Student: The target is ribosomal RNA small subunit methyltransferase G from Succinivibrionaceae.

Target sequence: MSFNKHTALPQADYLCKKIKELLFKTAVVFDDEKVQKLAELVILLCKWNKALNLTSIKDPDDMVVLHILDSAVISPLLTGKNIADVGTGAGFPGLVLAILNPDKHFTLIDSVAKKLSFVKSASVQLKLENVTLINDRCENIKPLVPFDCIVSRAFAPLGRMVEWCIHLLDDKGIFIAMKANLEDSEIKEIPLFVKIKKIEELNVPTLNAERKAVFIEKAE

Starting minibinder sequence: QIIRISPKSEKDAEIFDAMLDLLEERDLGSPEILERFEELAERLFGENDPGDDEVHQELLELLAQ

Predicted starting complex, target first:
Amino acid sequence: MSFNKHTALPQADYLCKKIKELLFKTAVVFDDEKVQKLAELVILLCKWNKALNLTSIKDPDDMVVLHILDSAVISPLLTGKNIADVGTGAGFPGLVLAILNPDKHFTLIDSVAKKLSFVKSASVQLKLENVTLINDRCENIKPLVPFDCIVSRAFAPLGRMVEWCIHLLDDKGIFIAMKANLEDSEIKEIPLFVKIKKIEELNVPTLNAERKAVFIEKAE
Amino acid sequence: QIIRISPKSEKDAEIFDAMLDLLEERDLGSPEILERFEELAERLFGENDPGDDEVHQELLELLAQ
């Protein structure tokens, strides 16, 4: 007995074609193996989401746009080799970026154990060797080596995100925050110990919504 | 807390994935069963849960109801 009527899980071949078609419209570098893993990630997410409600995005086609492509467009912006995804949730953008960048290491951080249960299972099933998971709030983490880059699909004001996780960042590192709606007041409230290096417009194929990447670095 | 990925993690992931398949194939997803699946996922994939065989057995028992 299912809670609601639903169709069978999406087919890998279908998802591969859709993901590949959309990635060709971006600057993202990929190959067929990476596309296959991205398709498998969507299938795993669909399966887990039916039981555990990991994301409000239920449609696999929407997951491709709003999770896979929305994450993937950050890949060309990454710097360095040691990267953290703060507030990774169900593994976005971190899992997508780890699939696309096997030569970089990604530490995925979230305080919600249920979400990291999915991330762990997905990492194992996709055979990702470049992922570390931390179940904790980012302000409690004391890294042995600071990160070259921190990424986040920010859902809080930039100032709050910076206050929580800037101690994780190398002195020459970059914090990349993806924002859907960036208010001018949010920019002006940025703490004085950081500065905004640049703001870039992100183009997510088929997504008719604003997306920006805010690049934040330590002051001085 | 750092979550370690090990050979045990592979077995756990395979078993849990198979249980999700059975849950769907047998249409067993009542609210009560789904809540217990969430709890069991956290036990199975949590670094501090030593009872993996018990979790696997409990999953099988839920689907046998």
């Amino acid at each position: 007995m299912s809670f609601n009527k639903h169709t069978a899980l999406p087919q890998a071949d279908y998802l591969c074609k859709k993901i590949k078609e959309l990635l060709f419209k971006t600057a993202v570098v990929f190959d067929d193996e990476k596309v296959q893993k991205l398709a498998e990630l969507v299938i795993l997410l669909c399966k887990w989401n039916k039981a555990l409600n990991l994301t409000s995005i239920k449609d696999p086609d929407d997951m491709v746009v709003l999770h896979i492509l929305d994450s993937a467009v950050i890949s060309p912006l990454l710097t360095g080799k040691n990267i953290a995804d703060v507030g990774t949730g169900a593994g976005f953008p971190g899992l997508v970026l780890a699939i696309l960048n096997p030569d970089k290491h990604f530490t995925l951080i979230d305080s919600v154990a249920k979400k990291l249960s999915f991330v762990k299972s997905a990492s194992v099933q996709l055979k990702l060797e470049n992922v570390t998971l931390i179940n904790d709030r980012c302000e409690n983490i004391k890294p042995l080596v600071p990160f070259d880059c921190i990424v986040s699909r920010a859902f809080a004001p930039l100032g709050r995100m910076v206050e929580w996780c800037i101690h994780l960042l190398d002195d020459k590192g970059i914090f990349i925050a993806m924002k859907a709606n960036l208010e001018d007041s949010e920019i002006k409230e940025i703490p004085l110990f950081v500065k905004i290096k640049k703001i870039e417009e992100l183009n997510v194929p088929t997504l008719n919504a604003e997306r920006k990447a805010v690049f934040i670095e330590k002051a001085e | 807390q750092i979550i370690r990925i090990s050979p045990k993690s592979e077995k756990d992931a395979e078993i849990f994935d198979a249980m999700l398949d059975l849950l769907e194939e047998r249409d067993l997803g009542s609210p009560e069963i789904l809540e217990r699946f969430e709890e069991l996922a956290e036990r199975l994939f949590g670094e501090n849960d030593p009872g993996d065989d018990e979790v696997h057995q409990e999953l099988l028992e839920l689907l046998a109801q």

Tutor: All structures and outcomes here are computational predictions about the binding interface, not measurements.

Student: If we introduce L28I and L34D into the binder, should we expect it to improve?

Tutor: No, expect a steep decline. Binder Leu34 rests against target Ala51, while loop residue Leu28 has no consistent contact. The mutant cannot be placed reliably on the target. Putting a charge on a nonpolar contact may be costly, though the two mutations are not tested separately.

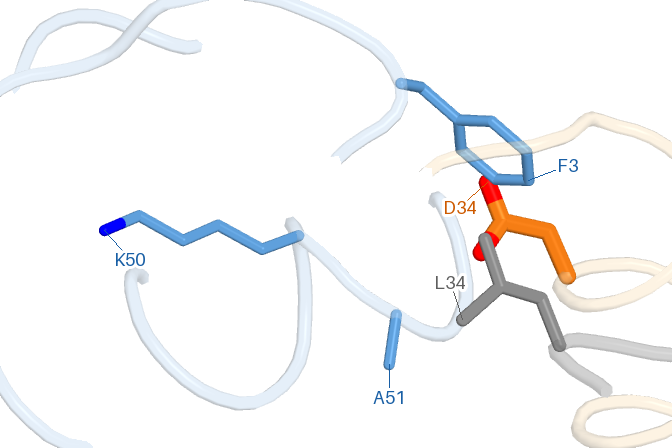
L34D overlaid on the earlier pose near target Phe3, Lys50 and Ala51, with the old side chain gray, the new one orange and target residues blue. Here and below, any dashes link polar atoms that lie close in one sampled model; the text counts only contacts that most of the models share.

Student: Do I5F and L34K impair binding?

Tutor: Yes, predicted binding is severely impaired. Binder Ile5 normally touches target Val124, and Leu34 touches target Ala51. One mutation adds bulk and the other adds charge, but without a dependable pose for the mutant, neither can be singled out.

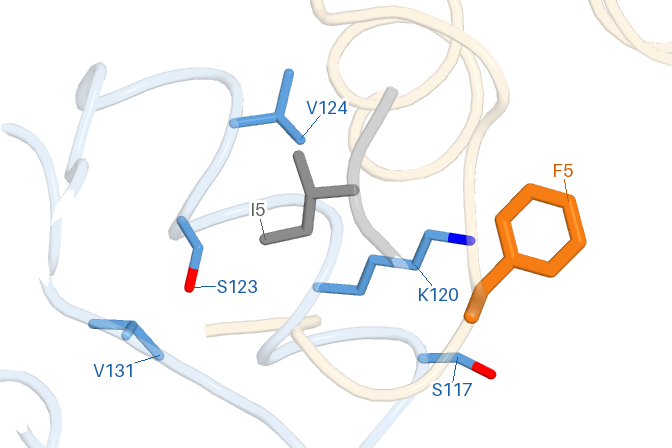
I5F overlaid on the earlier pose, near target Lys120, Ser123, Val124 and Val131.

Student: Would I3L with F16Y be a step backward?

Tutor: Yes, modelled binding worsens greatly. Binder Ile3 nestles among target Leu116, Lys120, Leu133 and Asn135, and its backbone hydrogen-bonds to that of Leu133. Phe16, in the binder's first helix, meets target Trp48 and Leu52. No convincing complex emerges, so these sites may be sensitive even to shifted branching or an added hydroxyl.

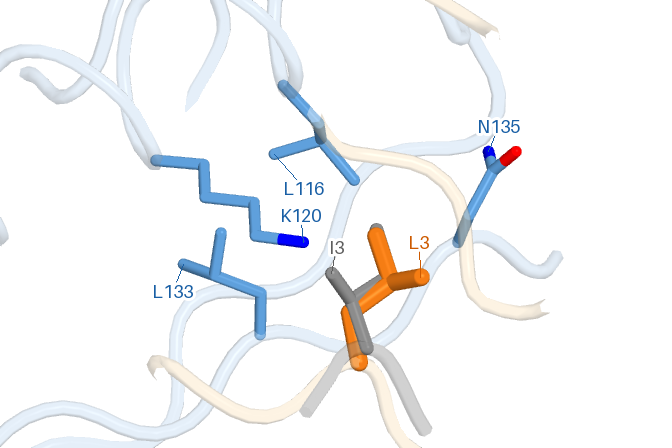
I3L beside target Leu116, Lys120, Leu133 and Asn135.

Student: Would ordering S9V with D17H give me a better binder?

Tutor: No, a much worse one is predicted. Binder Ser9 only grazes the target, but Asp17 forms a salt bridge with target Lys47. Histidine lacks the negative charge for that pairing, a plausible cause, although the mutant's placement is uncertain.

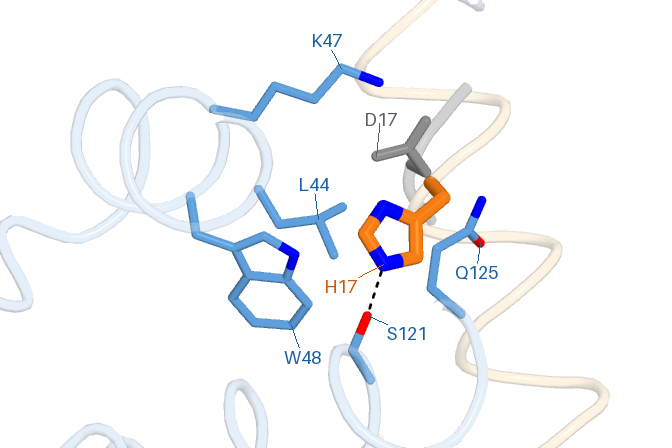
D17H near target Leu44, Lys47 and Trp48.

Student: What is the expected affinity change for R4P with E42I?

Tutor: A large increase, making this the best design so far. Binder Pro4 keeps the backbone hydrogen bond that arginine makes to target Lys120. In the second helix, Ile42 lies against target Ala113 and Lys114, as glutamate does. These unchanged contacts don't explain the gain. Proline may stiffen the loop, or isoleucine may better suit alanine's methyl group and lysine's hydrocarbon stem.

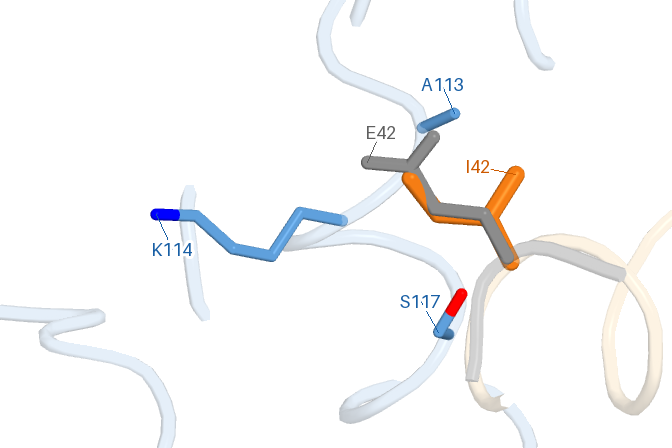
E42I beside target Ala113, Lys114 and Ser117.

Student: If we add I2E and S9D to that design, should we expect an improvement?

Tutor: Yes, improvement is expected, and both carry forward. Binder Glu2 settles against target Thr132, which isoleucine only brushes. Asp9 keeps serine's contact with target Val124 and adds packing and a salt bridge with target Lys120. That lysine also gains a hydrogen bond from the backbone of binder Phe45. The new charge pair is an appealing explanation, but Glu2 may contribute.

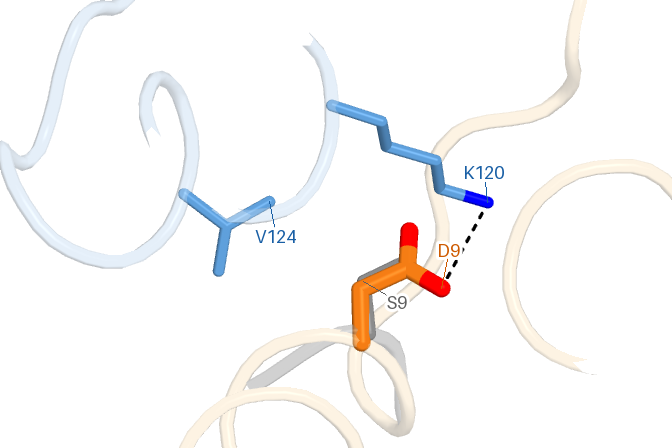
S9D beside target Lys120 and Val124.

Student: Do Q1M and A13V impair binding?

Tutor: Yes, predicted binding is weaker than for the best design so far. Binder Met1 retains the backbone hydrogen bond to target Asn135. Position 13 keeps target Ser121 but trades Gln125 for Val124. Elsewhere, binder Ile5 reaches target Leu133, while Phe45 loses its hydrogen bond to target Lys120. The branched valine may nudge the interface out of place.

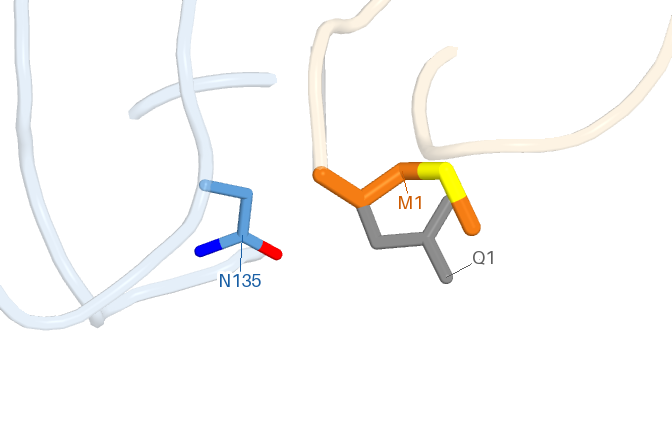
Q1M beside target Asn135.

Student: Would E10H with L34M set the binder back?

Tutor: Yes, computed binding worsens sharply. Binder His10 still touches target Val124 but loses glutamate's salt bridge to target Lys127. Met34 covers target Ala51, as leucine does. The missing charge pair is the clearest suspect, though methionine's flexibility could also cost something.

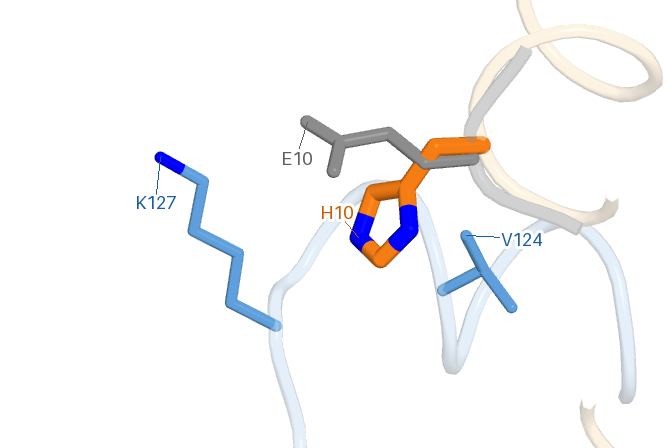
E10H beside target Val124 and Lys127.

Student: Would I get a better binder by ordering Q1M with L34K?

Tutor: No, the prediction is a worse binder. Binder Met1 keeps the backbone bond to target Asn135. Lys34 preserves the contact with target Ala51 and adds a hydrogen bond to the backbone of target Lys50, but binder Phae45 loses its bond to target Lys120. A new hydrogen bond need not bring a net gain.

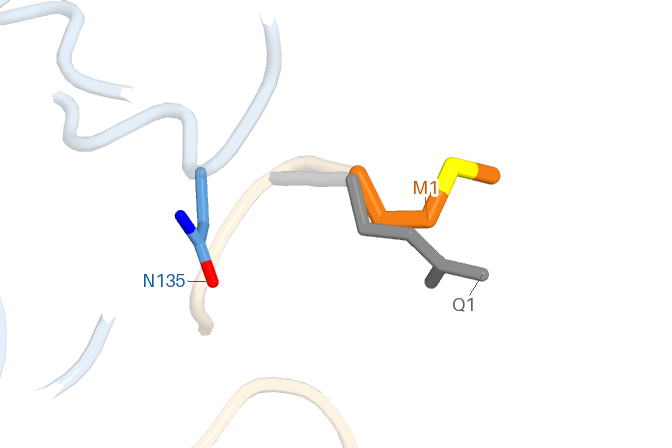
Q1M next to target Asn135.

Student: How is affinity expected to change with Q1M and D27G?

Tutor: Expect a decrease. The binder's backbone bond to target Asn135 persists, and neither Asp27 nor Gly27 steadily touches the target, so the contacts offer no explanation. Glycine might loosen its loop. Q1M recurs in these declines, but always with another mutation.

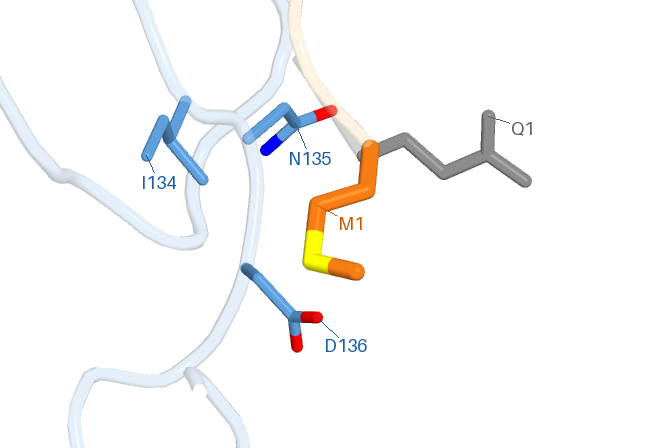
Q1M near target Ile134, Asn135 and Asp136.

Student: If we introduce A13Y and D17Q, should the binder improve?

Tutor: No, expect a major decline. Binder Ala13 sits close against target Ser121 and Gln125, where tyrosine may not fit. Glutamine at binder position 17 removes the charge that pairs with target Lys47. Either could explain why no reliable pose appears.

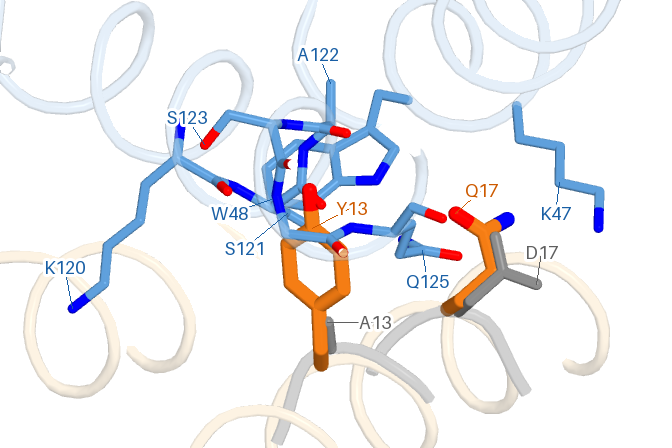
A13Y and D17Q overlaid on the earlier pose, near target Lys47, Trp48, Ser121 and Gln125.

Student: Does combining E10T and E38L impair binding?

Tutor: Yes, modelled binding suffers badly. Binder Glu10 pairs with target Lys127, while Glu38 pairs with target Lys114 and leans on target Leu52. The mutant's arrangement is unresolved. Leucine could in principle preserve packing, but neither replacement can form a salt bridge.

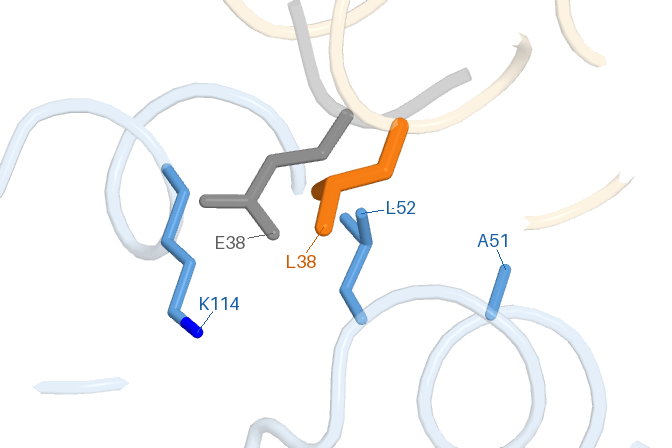
E38L near target Ala51, Leu52 and Lys114.

Student: Would Q1Y with F45Q be a step backward?

Tutor: Yes, a big one in predicted binding. Binder Phe45 spans target Trp48, Ser117, Lys120 and Ser121. Glutamine keeps the backbone bond to Lys120 and adds hydrogen bonds to Ser117 and the backbone of target Ala113, but packs only against Ser117. Binder Tyr1 retains the bond to target Asn135. The new polar contacts probably cannot replace a buried aromatic ring.

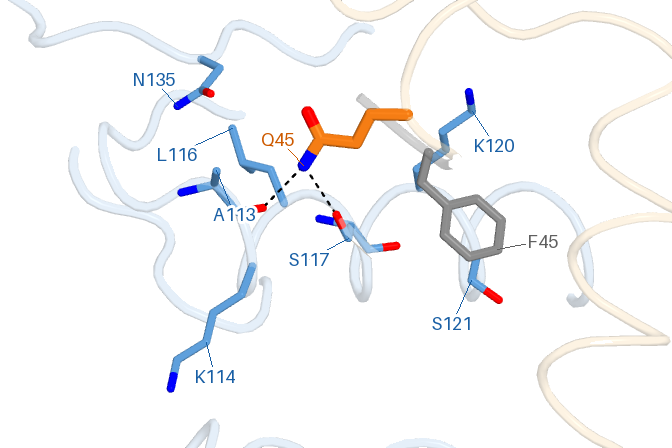
F45Q among target Ala113, Ser117, Lys120 and Ser121.

Student: Would ordering D9Q with F45W improve on what I have?

Tutor: No, expect a far worse binder. Glutamine gives up binder Asp9's salt bridge to target Lys120, and tryptophan may be too large for the space beside target Trp48. With no trustworthy pose, both explanations remain tentative.

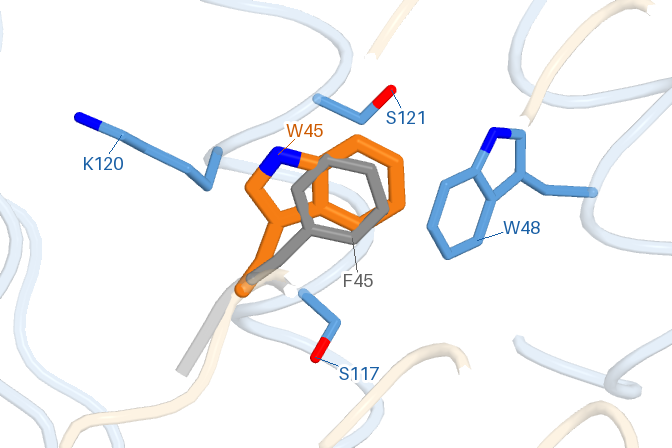
F45W near target Trp48, Ser117, Lys120 and Ser121.

Student: What affinity change should I expect from I5F with L60F?

Tutor: A predicted increase, so both join the best design so far. Binder Ile5 only skims target Val131 at this stage, whereas Phe5 fits against target Lys120, Ser123, Val124 and Leu133. Binder Asp9 loses its packing against Lys120 but keeps the salt bridge. Position 60, in the binder's third helix, has no lasting target contact either way, so Phe5 seems the likelier contributor. Its earlier poor showing may reflect its partner L34K or the different background.

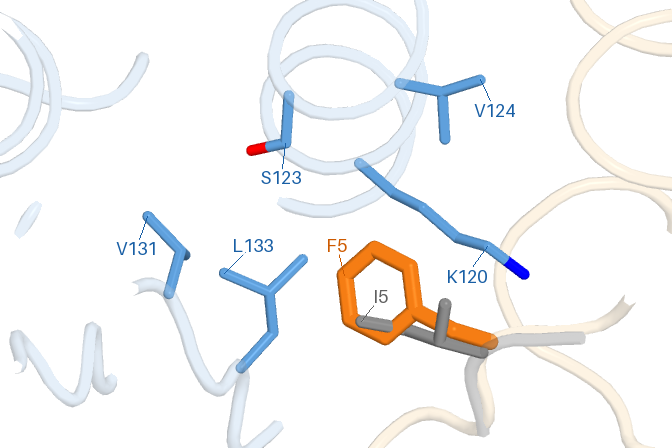
I5F among target Lys120, Ser123, Val124, Val131 and Leu133.

Student: Do E2A and L23N weaken binding?

Tutor: Yes, predicted binding falls steeply. Binder Glu2 rests on target Thr132, and Leu23 lightly touches target Ala51. The mutant has no dependable pose, which such modest contacts hardly explain. Asparagine may destabilize the binder's first helix.

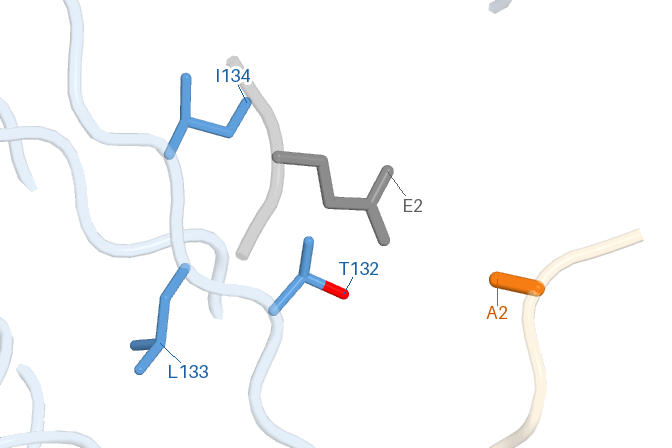
E2A overlaid on the earlier pose, near target Thr132, Leu133 and Ile134.

Student: Would D17Y with I42N be a setback?

Tutor: Yes, computed binding is far worse. Tyrosine removes the binder's Asp17 salt bridge to target Lys47, and asparagine makes the side chain facing target Ala113 and Lys114 polar. Either could matter, but the mutant cannot be positioned with confidence.

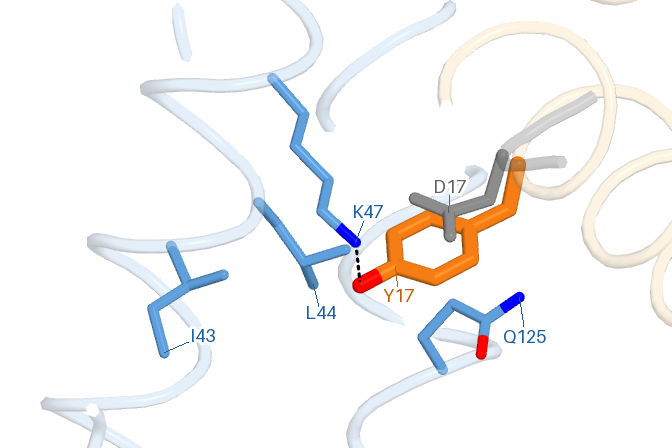
D17Y near target Ile43, Leu44, Lys47 and Gln125.

Student: Would ordering E10Y with F37G give me a better binder?

Tutor: No, a much poorer one is expected. Binder Tyr10 keeps the contact with target Val124 but, like histidine, loses the salt bridge to target Lys127. Gly37 loses phenylalanine's faint contact with target Leu52 and may weaken the binder's second helix. Added packing between binder Leu20 and target Lys47 apparently does not compensate.

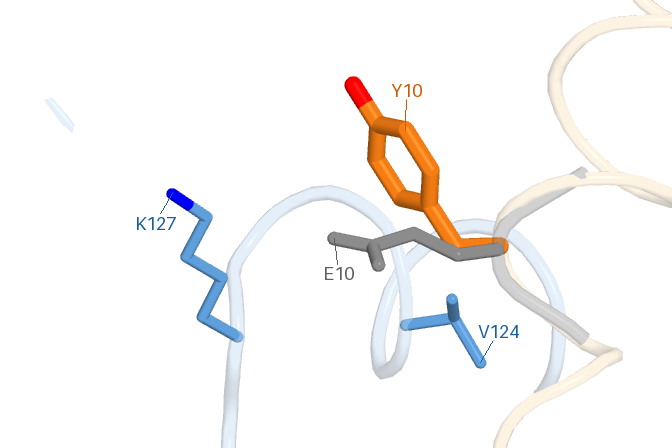
E10Y beside target Val124 and Lys127.

Student: Which design is best overall?

Tutor: The one carrying I2E, R4P, I5F, S9D, E42I and L60F. It is predicted to bind far better than the start, with a confidently modelled interface.

Final sequence: QEIPFSPKDEKDAEIFDAMLDLLEERDLGSPEILERFEELAIRLFGENDPGDDEVHQELFELLAQ

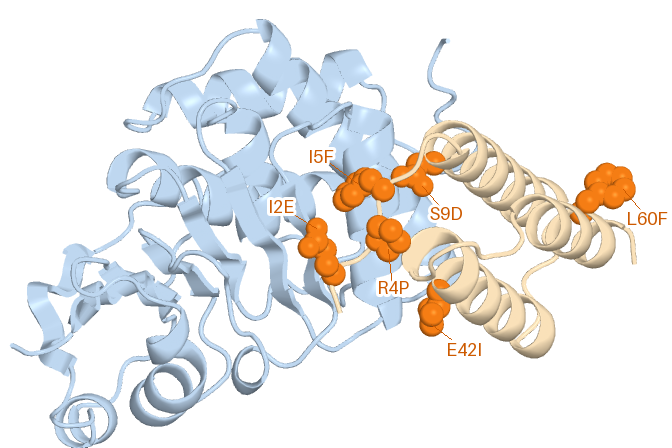
The final complex, with the target pale blue, the binder pale orange and side chains that differ from the start as orange spheres.

Student: What does this target want from a binder?

Tutor: The predictions favor nonpolar packing flanked by acidic side chains, though paired mutations leave individual contributions uncertain. The binder's opening loop makes backbone hydrogen bonds to the target strand at Leu133 and Asn135, with Ile3 and Phe5 supplying hydrophobic bulk on either side of Pro4. Binder Phe16, Leu20, Ala41 and Phe45 gather around target Trp48. Binder Leu34 covers target Ala51, and Ile42 meets target Ala113 and Lys114.

The target's lysines are best matched with binder acids: Asp9 for Lys120, Glu10 for Lys127, Asp17 and Asp21 for Lys47, Glu24 for Lys50, and Glu38 for Lys114.

On the binder, the predictions argue against removing the charges at 9, 10, 17 and 38, enlarging Ala13, putting a charge at 34, or replacing Phe45 with something polar or bulkier. They also suggest caution with glycine or asparagine in the helices, and with trading broad packing for extra hydrogen bonds.